The target is a TIGR03643 family protein from Pseudomonadota.

Target sequence (its residues carry no prefix below): MNESSAAISELIEMAWQDRITFDDIQRLTGYSESEVIRLMRAQLKPSSYRLWRKRVTGRVTKHKKKCGVAHE

Starting antibody Fv (heavy chain H: and light chain L:, each numbered sequentially): VH: QVQLVQSGAEVKKPGASVKVSCKASGYTLTGLLMHWVRQAPGQGLEWIGYILPVDGNTYYNQKFKNRVTMTRDTSTSTAYMELSRLRSEDTAVYYCARPGVRPGERVTYSIIWGQGTTLTVSS VL: DIQMTQSPSSLSASVGDRVTITCKASQSLIYNGINYLNWYQQKPGKAPKLLIYAASTLASGVPSRFSGSGSGTDFTLTISPVQAEDFATYYCQQRLYMPLTFGAGTKLELK

Computed backbone of the complex, before any changes:
């Protein structure tokens, strides 16, 4: 993905939000989880990317579907 | 609920600069993605650029390159757009717009728009 | 830049009519099965309001008399039946490529 894609900015915003799953992002944008992770690494400063990865790894909002999805 | 409230109307002479603010009111998450769009009188909509929420990175329509600066203040949930070396053709209403998502049974796409800021550039 | 060609530039209609507005993009707007095309309604003195995203999906709170169709480069907004509050200007917008670009608009007027 290059800088000419306007969808990147909206994708970054969606990925940043804790309540938006990778499945939601794929449905709304067409971008897979691996594509999202690669774009976040490329577009964010390293410290911001590490914070985001830490949050995502520990979140129920991840693609893993568990009964009783909690709200924040 | 979130609203975008923009600064008031401006009257400027050619060659001057203007700085328009856009404040998110109500509860606001971190990260404040903001697009700016303008509309000259009787004309259509024109995209100016955006600022990304986390790092303050900006992307500008090449038409405005070297004349536009977008910034933000996360502590006040406010985005800014400054346009320099103003010309009469910069007369327009300037909108901020926040694309995002709406929660619900299925998450949906949404866009929140500010009320607009009228800029008049005249001699 | 992606050109967005909207037609007609204006039209007159009566309450109850069916109207159709078209939008053509100079390049395909599909990425991974998603059409990156929005439709907006704008009334005088007001900010635009999102009606339709992804070519055919109604935004929250938008009445079902609005519908969007088309894919790739050719898109259509349909209003049926037209109501009094629908007299406004309508814009298409592509959001796949920078710079984001809008159609020139279609003004829907009361006959």
């Amino acid at each position: 993905m290059n800088e000419s894609s306007a969808a990147i900015s909206e994708l970054i915003e969606m990925a940043w939000q804790d309540r938006i799953t990778f499945d939601d992002i794929q449905r709304l944008t067409g971008y897979s989880e691996s594509e999202v992770i690669r774009l976040m690494r490329a577009q964010l400063k390293p410290s911001s990317y590490r914070l985001w990865r830490k949050r995502v790894t520990g979140r129920v909002t991840k693609h893993k579907k568990k009964c009783g999805v909690a709200h924040e | 609920q979130v609203q975008l409230v923009q600064s008031g109307a401006e009257v400027k002479k050619p060659g001057a600069s203007v700085k328009v603010s856009c404040k998110a009111s109500g509860y606001t998450l971190t990260g404040l993605l903001m697009h700016w769009v303008r509309q000259a009188p009787g004309q259509g909509l024109e995209w100016i650029g955006y600022i990304l929420p986390v790092d303050g990175n900006t992307y500008y329509n090449q038409k405005f390159k070297n004349r536009v600066t977008m910034t933000r203040d996360t502590s006040t949930s406010t985005a800014y757009m400054e346009l320099s070396r103003l010309r009469s053709e910069d007369t327009a209403v300037y909108y901020c717009a926040r694309p995002g998502v709406r929660p619900g049974e299925r998450v949906t796409y949404s866009i929140i728009w500010g009320q607009g800021t009228t800029l008049t550039v005249s001699s | 830049d992606i050109q967005m060609t909207q037609s007609p530039s204006s039209l007159s209609a009566s309450v109850g009519d069916r109207v159709t507005i078209t939008c053509k993009a100079s390049q395909s707007l599909i990425y991974n099965g998603i059409n990156y095309l929005n439709w907006y309604q704008q009334k005088p003195g007001k900010a635009p309001k999102l009606l339709i995203y992804a070519a055919s999906t109604l935004a929250s709170g938008v009445p079902s008399r609005f519908s969007g169709s088309g894919s790739g480069t050719d898109f259509t907004l349909t209003i049926s039946p037209v109501q009094a509050e629908d007299f406004a200007t309508y814009y298409c917008q592509q959001r796949l490529y920078m710079p984001l670009t809008f159609g020139a608009g279609t003004k829907l007027e009361l006959k």

All structures and binding outcomes described here are computed predictions, with no experimental measurement behind them.

## Design 1: H:Y109K

With H:Y109K in CDR-H3, computed binding goes down sharply from the starting design, our first reference. H:Tyr109 lies against Glu10 and hydrogen-bonds to it. A lysine could in principle pair with that carboxylate, but the variant cannot be placed reliably on the target. Complementary charge seems a poor substitute for a rigid ring carrying a hydroxyl.

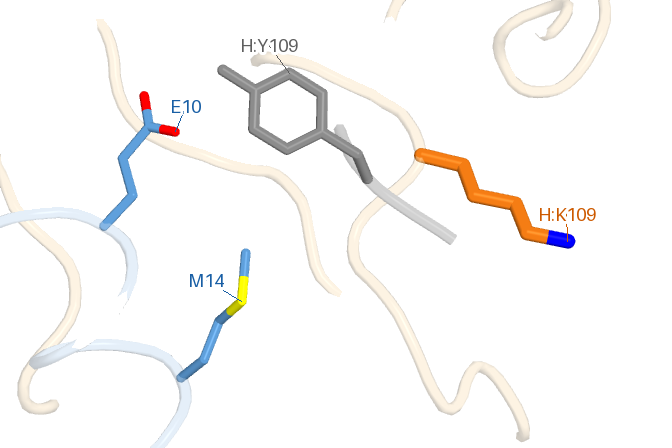
H:Y109K near Glu10 and Met14, with the variant laid onto the reference pose, the old side chain in gray, the new one in orange and target residues in blue. Throughout, dashed lines are the polar contacts of just the one model drawn; the text goes by what most predictions agree on, which may be fewer bonds.

## Design 2: L:L96I

The CDR-L3 mutation L:L96I leaves predicted binding essentially unchanged. L:Leu96 only grazes Ser4, Ala6 and Ala7, while the isoleucine variant hydrogen-bonds to Ser4 through its backbone. Rearranging a loosely engaged aliphatic side chain apparently matters little in this pose, and the leucine stays.

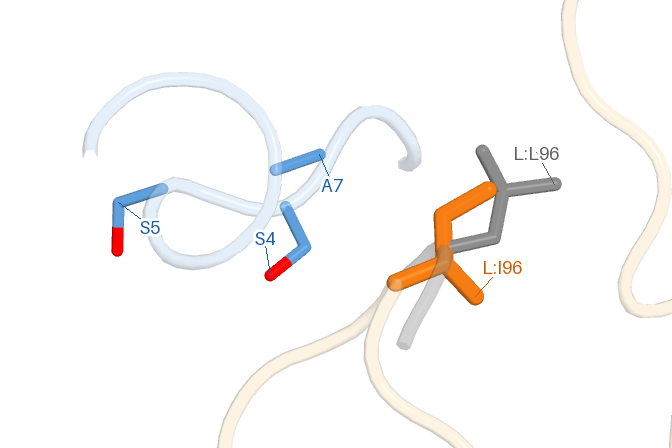
L:L96I beside Ser4, Ser5 and Ala7.

## Design 3: H:V107P

H:V107P, in CDR-H3, has a neutral predicted effect and is not kept. Proline reproduces the valine's contacts with Ile20 and Asp24, along with the backbone hydrogen bond to Arg27. Elsewhere H:Val101 reaches Leu28, while H:Asn57 and H:Tyr59 lose their hydrogen bonds to Gln43. The loop seems to accept another compact nonpolar residue here.

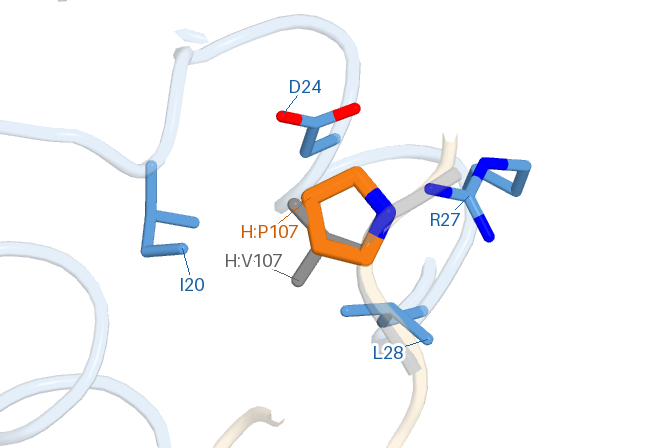
H:V107P among Ile20, Asp24, Arg27 and Leu28.

## Design 4: L:L100F

The design carrying L:L100F in CDR-L3 is predicted to bind worse. L:Leu100 rests against Ala6 in the reference, whereas the phenylalanine variant has no well-defined binding position. The larger, flatter ring may not fit beside the target helix, though there are no dependable new contacts to confirm this.

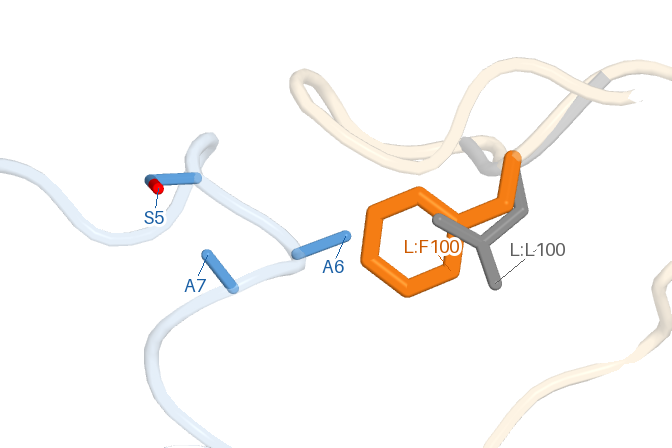
L:L100F near Ser5, Ala6 and Ala7, with the variant superposed on the reference pose.

## Design 5: H:L52S

With H:L52S in CDR-H2, the modelled interface improves greatly, and this design becomes the reference. H:Leu52 makes a nonpolar contact with Ile12; the serine instead hydrogen-bonds to Glu13, and the antibody shifts on the target. CDR-H1 gains from the move, as H:Thr30 meets Gln17 and Ile20 and the H:Gly31 backbone bonds to Gln17. In exchange, H:Asp55 lets go of Lys45 and H:Leu33 of Glu10.

A short hydroxyl side chain is a good partner for a carboxylate, and shedding the leucine's bulk probably lets the heavy chain settle into a more favorable position.

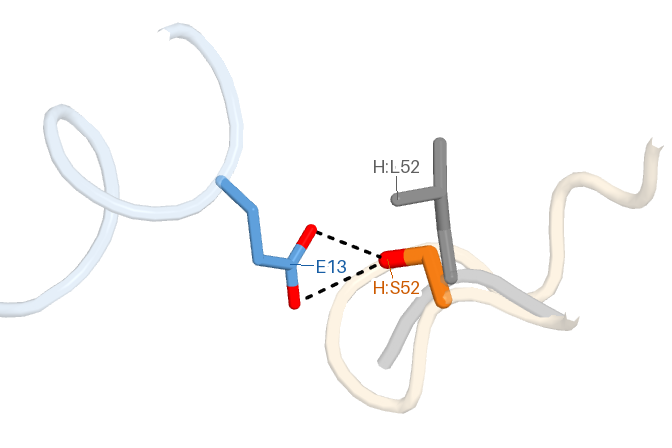
H:L52S next to Glu13, with the previous binder laid onto the new pose.

## Design 6: H:S52R

At the same position, H:S52R has a strongly negative predicted effect. Arginine might be expected to pair with Glu13, but it lies along Ser9 and Ile12 and hydrogen-bonds to Ser9. The serine's bond to Glu13 is gone, as is the contact between H:Leu33 and that glutamate. A new backbone bond from H:Val54 to Glu13 does not compensate. Arginine is probably too long for this site.

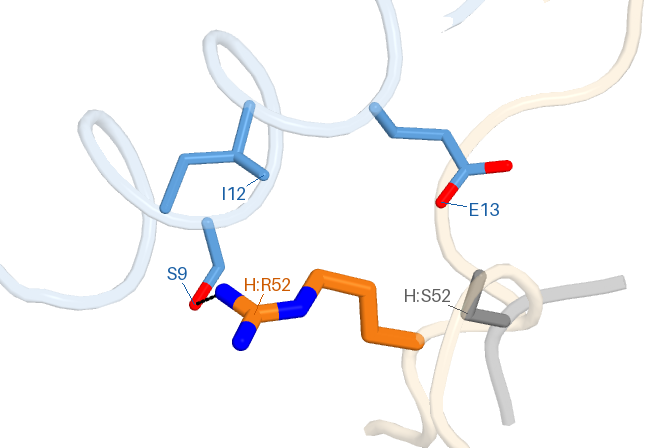
H:S52R with Ser9, Ile12 and Glu13.

## Design 7: L:Y97T

Computed binding goes down steeply with L:Y97T in CDR-L3. L:Tyr97 only brushes the target's N-terminal residues Met1, Asn2, Ser4 and Ala6, yet with threonine the complex becomes uncertain. Such light contacts hardly explain the loss; the ring may also help to shape the loop.

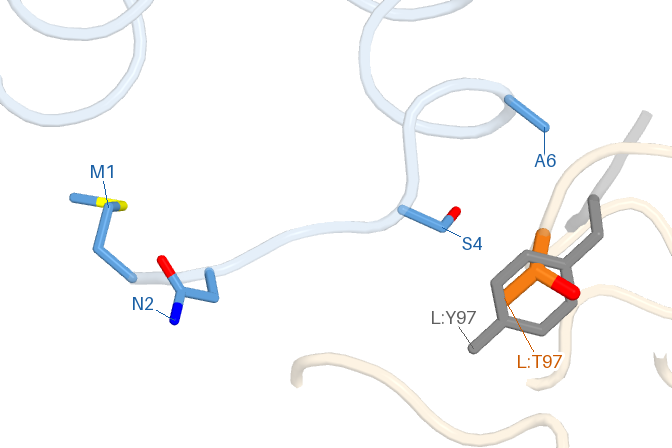
L:Y97T near Met1, Asn2, Ser4 and Ala6.

## Design 8: H:P103I

H:P103I in CDR-H3 gives a design predicted to bind far worse. H:Pro103 sits against Arg19, in a target loop, and the isoleucine variant finds no convincing placement. Isoleucine supplies ample nonpolar surface, so what is missing may be proline's restraint on the backbone.

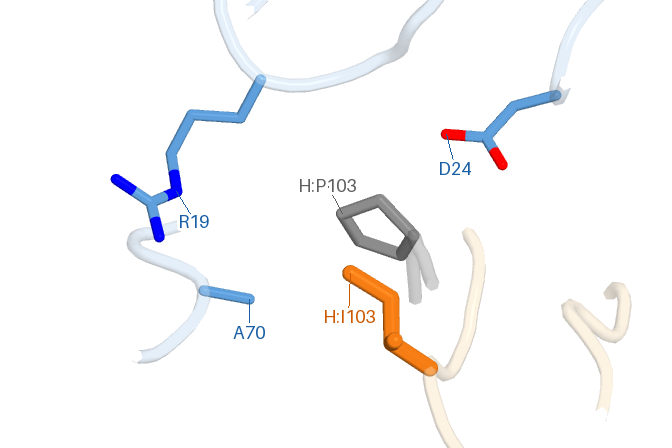
H:P103I with Arg19, Asp24 and Ala70, the variant overlaid on the reference pose.

## Design 9: L:Q27H

The modelled interface deteriorates severely with L:Q27H in CDR-L1. Neither glutamine nor histidine makes a lasting contact with the target. Further along the loop, L:Asn32 loses its hydrogen bond to the Thr29 backbone, which hints at an indirect effect, but the contacts do not account for so large a drop.

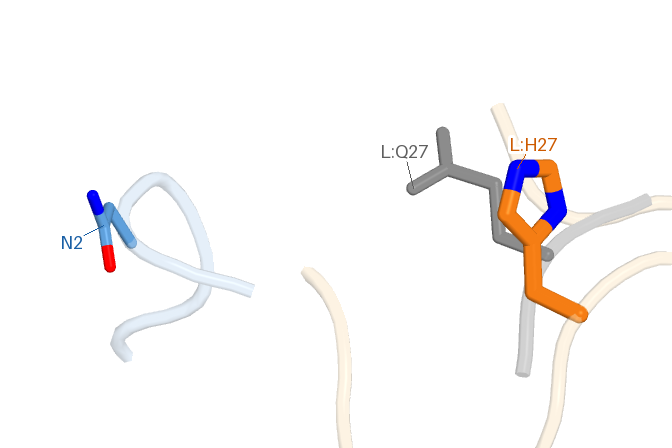
L:Q27H shown with Asn2.

## Design 10: L:L96V

The predicted effect of L:L96V in CDR-L3 is positive, and it joins H:L52S in the reference. In the current pose, L:Leu96 touches Met1 and makes backbone-to-backbone hydrogen bonds with Ala6 and Ala7. Valine gives up Met1 but keeps those bonds, while L:Tyr31 gains contact with Ala7 and L:Tyr97 with Ser5.

The smaller side chain plausibly lets its neighbors close in. Isoleucine, which is no smaller than leucine, is neutral in design 2, although that comparison precedes the shift in pose.

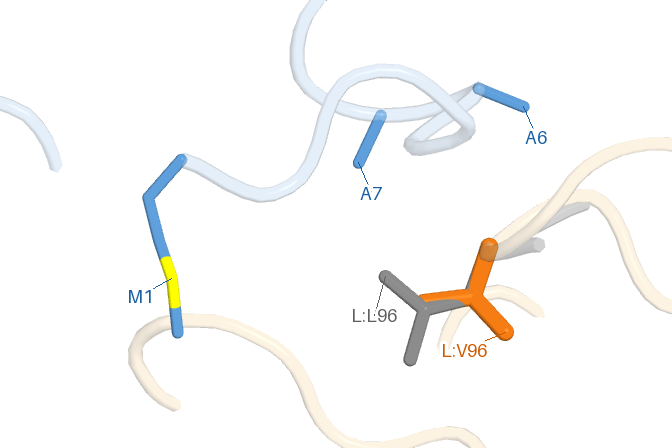
L:L96V alongside Met1, Ala6 and Ala7.

## Design 11: H:S52I

Back in CDR-H2, H:S52I sends computed binding far down. Isoleucine trades the Glu13 hydrogen bond for contact with Ile12, much like the original leucine. The pose shifts again, with H:Asp55 returning to Lys45 and H:Thr30 leaving Gln17 and Ile20. Leucine, arginine and isoleucine all reach Ile12 and all trail serine, suggesting that this position needs a small partner for Glu13.

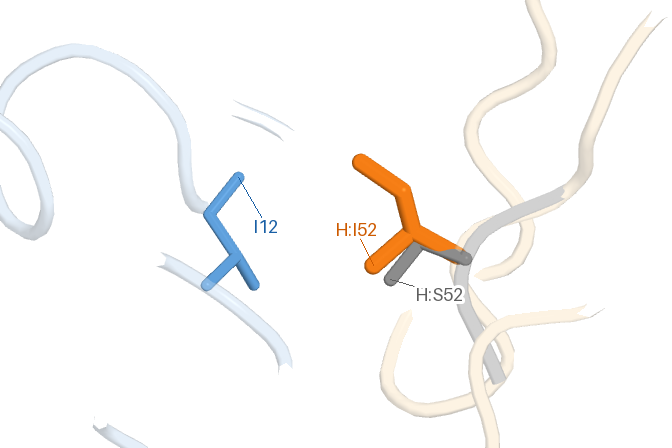
H:S52I beside Ile12, with the reference binder laid onto the new pose.

## Design 12: L:N32L

The CDR-L1 variant L:N32L is predicted to bind much worse. L:Asn32 lies against Gly30 and Tyr31 and hydrogen-bonds to the backbone of Thr29 and Gly30. Leucine, of similar shape, preserves the packing but cannot make those bonds. The amide probably matters because it satisfies backbone groups left exposed where the target helix turns into a loop.

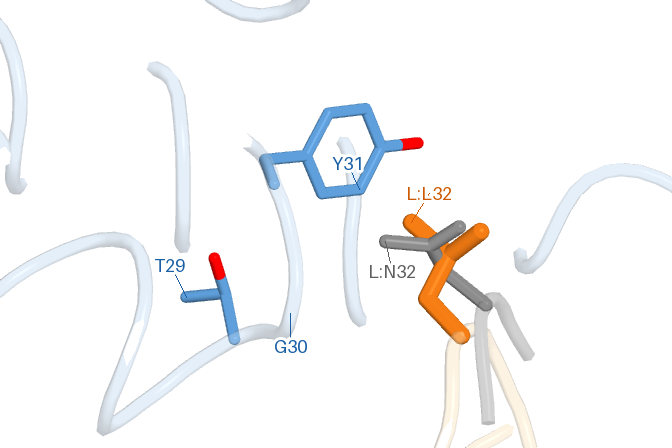
L:N32L with Thr29, Gly30 and Tyr31 of the target.

## Design 13: L:Y97Q

For L:Y97Q in CDR-L3, the predicted effect is large and negative. L:Tyr97 now rests on Asn2 and Ser5, whereas glutamine only skims Asn2. CDR-H3 also loses contacts with Arg19, Arg27 and Leu28, and H:Arg106 comes close to the like charge of Arg27. With both threonine and glutamine faring badly, the aromatic ring appears to help seat the whole antibody.

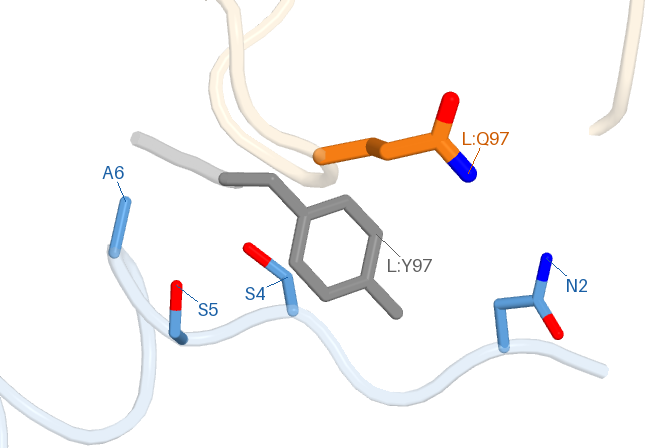
L:Y97Q near Asn2, Ser4, Ser5 and Ala6.

## Design 14: L:Y36W

With L:Y36W in CDR-L1, the modelled interface deteriorates sharply. Tryptophan keeps the tyrosine's contact with Ala7 and adds Thr29. However, H:Tyr109 loses both its hydrogen bond and its packing with Glu10, which now engages H:Leu33 and H:His35. The bulkier ring seems to disturb the arrangement around Glu10, again pointing to the value of its pairing with H:Tyr109.

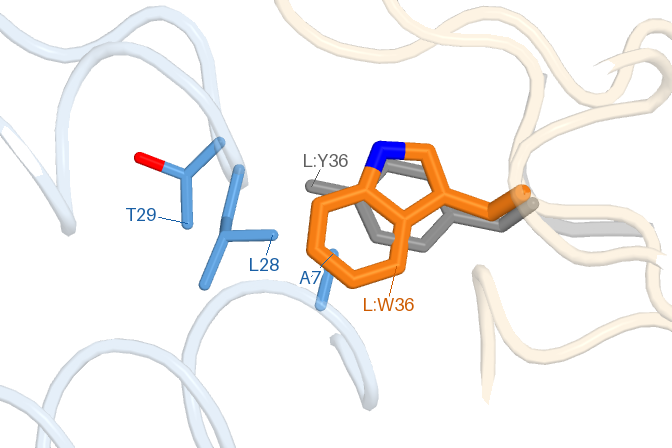
L:Y36W among Ala7, Leu28 and Thr29.

## Design 15: L:Y31L

Computed binding goes up with L:Y31L, also in CDR-L1, and the mutation is carried into the reference. L:Tyr31 touches Ala7, Ile8 and the target's Tyr31; leucine keeps only Ile8, a natural aliphatic partner. L:Asn32 loses its bond to the Thr29 backbone, but L:Arg95 gains a main-chain hydrogen bond with Ala7 and the L:Val96 backbone bonds to Ser5. The benefit likely comes from a smaller residue allowing CDR-L3 to fit more closely.

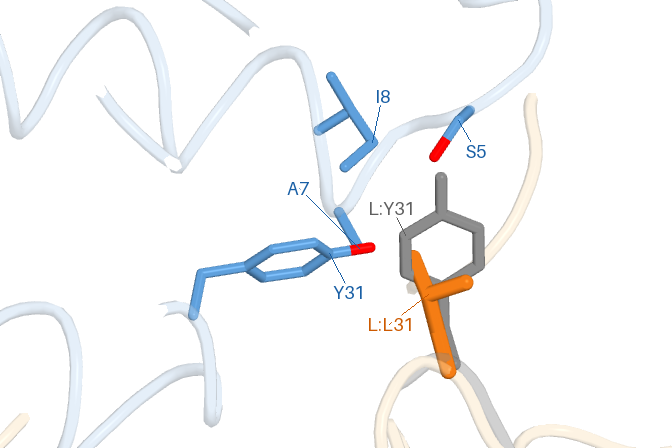
L:Y31L with the target's Ser5, Ala7, Ile8 and Tyr31.

## Design 16: L:M98Y

L:M98Y in CDR-L3 is predicted to bind about as well as the reference, so methionine stays. Tyrosine retains the main-chain bond with Ser4 and the contacts with Ser4 and Ala6, and it extends to Ser5 and Ser9. Meanwhile H:Tyr50 loses its hydrogen bond and contact with Ser9. The gain and the loss may simply cancel.

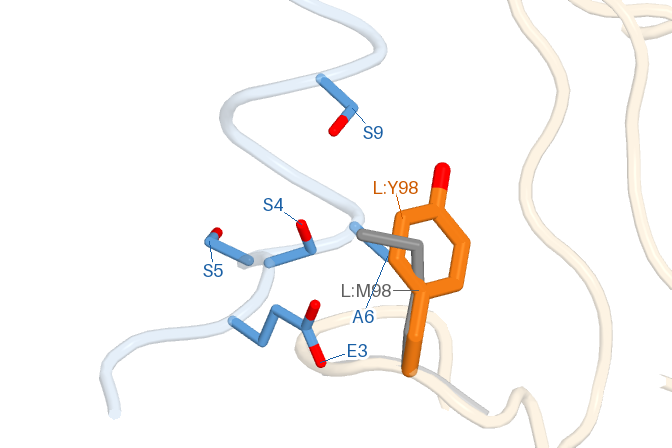
L:M98Y beside Glu3, Ser4, Ser5, Ala6 and Ser9.

## Design 17: H:E105G

Computed binding holds level with H:E105G in CDR-H3, and the reference is unchanged. H:Glu105 scarcely reaches Arg27, so there is no firm salt bridge to lose. The glycine backbone hydrogen-bonds to Arg27 as H:Gly104 gives up its own bond, and H:Pro99 picks up Glu10. In effect, the Arg27 interaction moves along by a residue.

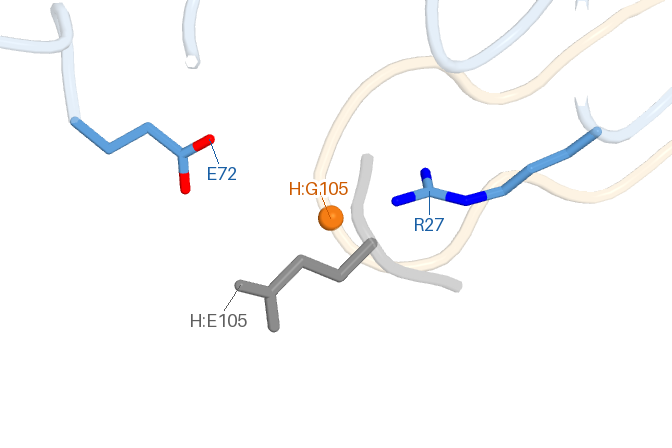
H:E105G shown with Arg27 and Glu72.

## Design 18: H:V107F

H:V107F in CDR-H3 makes no appreciable difference to predicted binding and is not adopted. Phenylalanine covers Asp24, Arg27 and Leu28, just as valine does. H:Tyr109 takes over a Leu28 contact from H:Val101, and L:Leu100 meets Ala6. Since proline is also tolerated in design 3, this site seems open enough for nonpolar residues of quite different shapes.

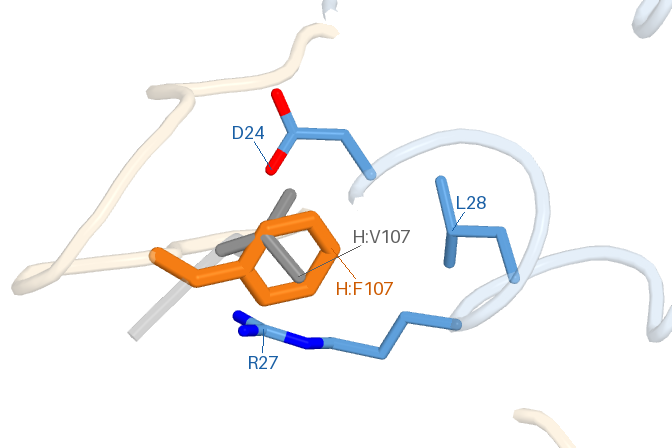
H:V107F against Asp24, Arg27 and Leu28.

## The resulting antibody

The best design overall is design 15, which combines H:L52S, L:L96V and L:Y31L. It is predicted to bind far better than the start, and its interface is modelled with confidence.

Final sequence: VH: QVQLVQSGAEVKKPGASVKVSCKASGYTLTGLLMHWVRQAPGQGLEWIGYISPVDGNTYYNQKFKNRVTMTRDTSTSTAYMELSRLRSEDTAVYYCARPGVRPGERVTYSIIWGQGTTLTVSS VL: DIQMTQSPSSLSASVGDRVTITCKASQSLILNGINYLNWYQQKPGKAPKLLIYAASTLASGVPSRFSGSGSGTDFTLTISPVQAEDFATYYCQQRVYMPLTFGAGTKLELK

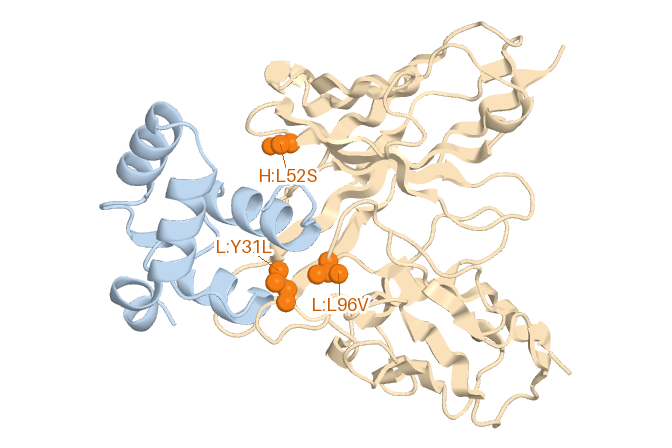
The whole final complex, with the target in pale blue, the binder in pale orange and the side chains that differ from the start as orange spheres.

## What this target wants

The predictions favor well-placed polar partners for Glu10 and Glu13, on the same face of a target helix. H:Tyr109 hydrogen-bonds to Glu10, L:Arg95 forms a salt bridge with it, and the small H:Ser52 bonds to Glu13. Around them, H:Leu32, H:Leu33 and H:Val54 provide nonpolar cover, H:Tyr50 engages Ser9, and H:Thr30 meets Gln17 and Ile20.

From Ser4 to Ala7, the target is held largely by the CDR-L3 backbone. Here the models prefer modest aliphatic residues, L:Val96 and nearby L:Leu31, together with the aromatic L:Tyr97. The backbone at Gly30 is best served by the amide of L:Asn32. CDR-H3 covers Arg19, Ile20, Asp24, Arg27 and Leu28, with H:Pro103 worth preserving. H:Glu105, H:Val107 and L:Met98 tolerate the replacements tried, without predicted gain.

The predictions argue against bulk at H:Ser52, larger rings at L:Tyr36 or L:Leu100, and removing the amide of L:Asn32 or the ring of H:Tyr109 or L:Tyr97. Placing a positive charge near the glutamates is not enough, as H:Y109K and H:S52R show. They also favor keeping L:Gln27, a reminder that a residue without steady target contact is not necessarily free to change.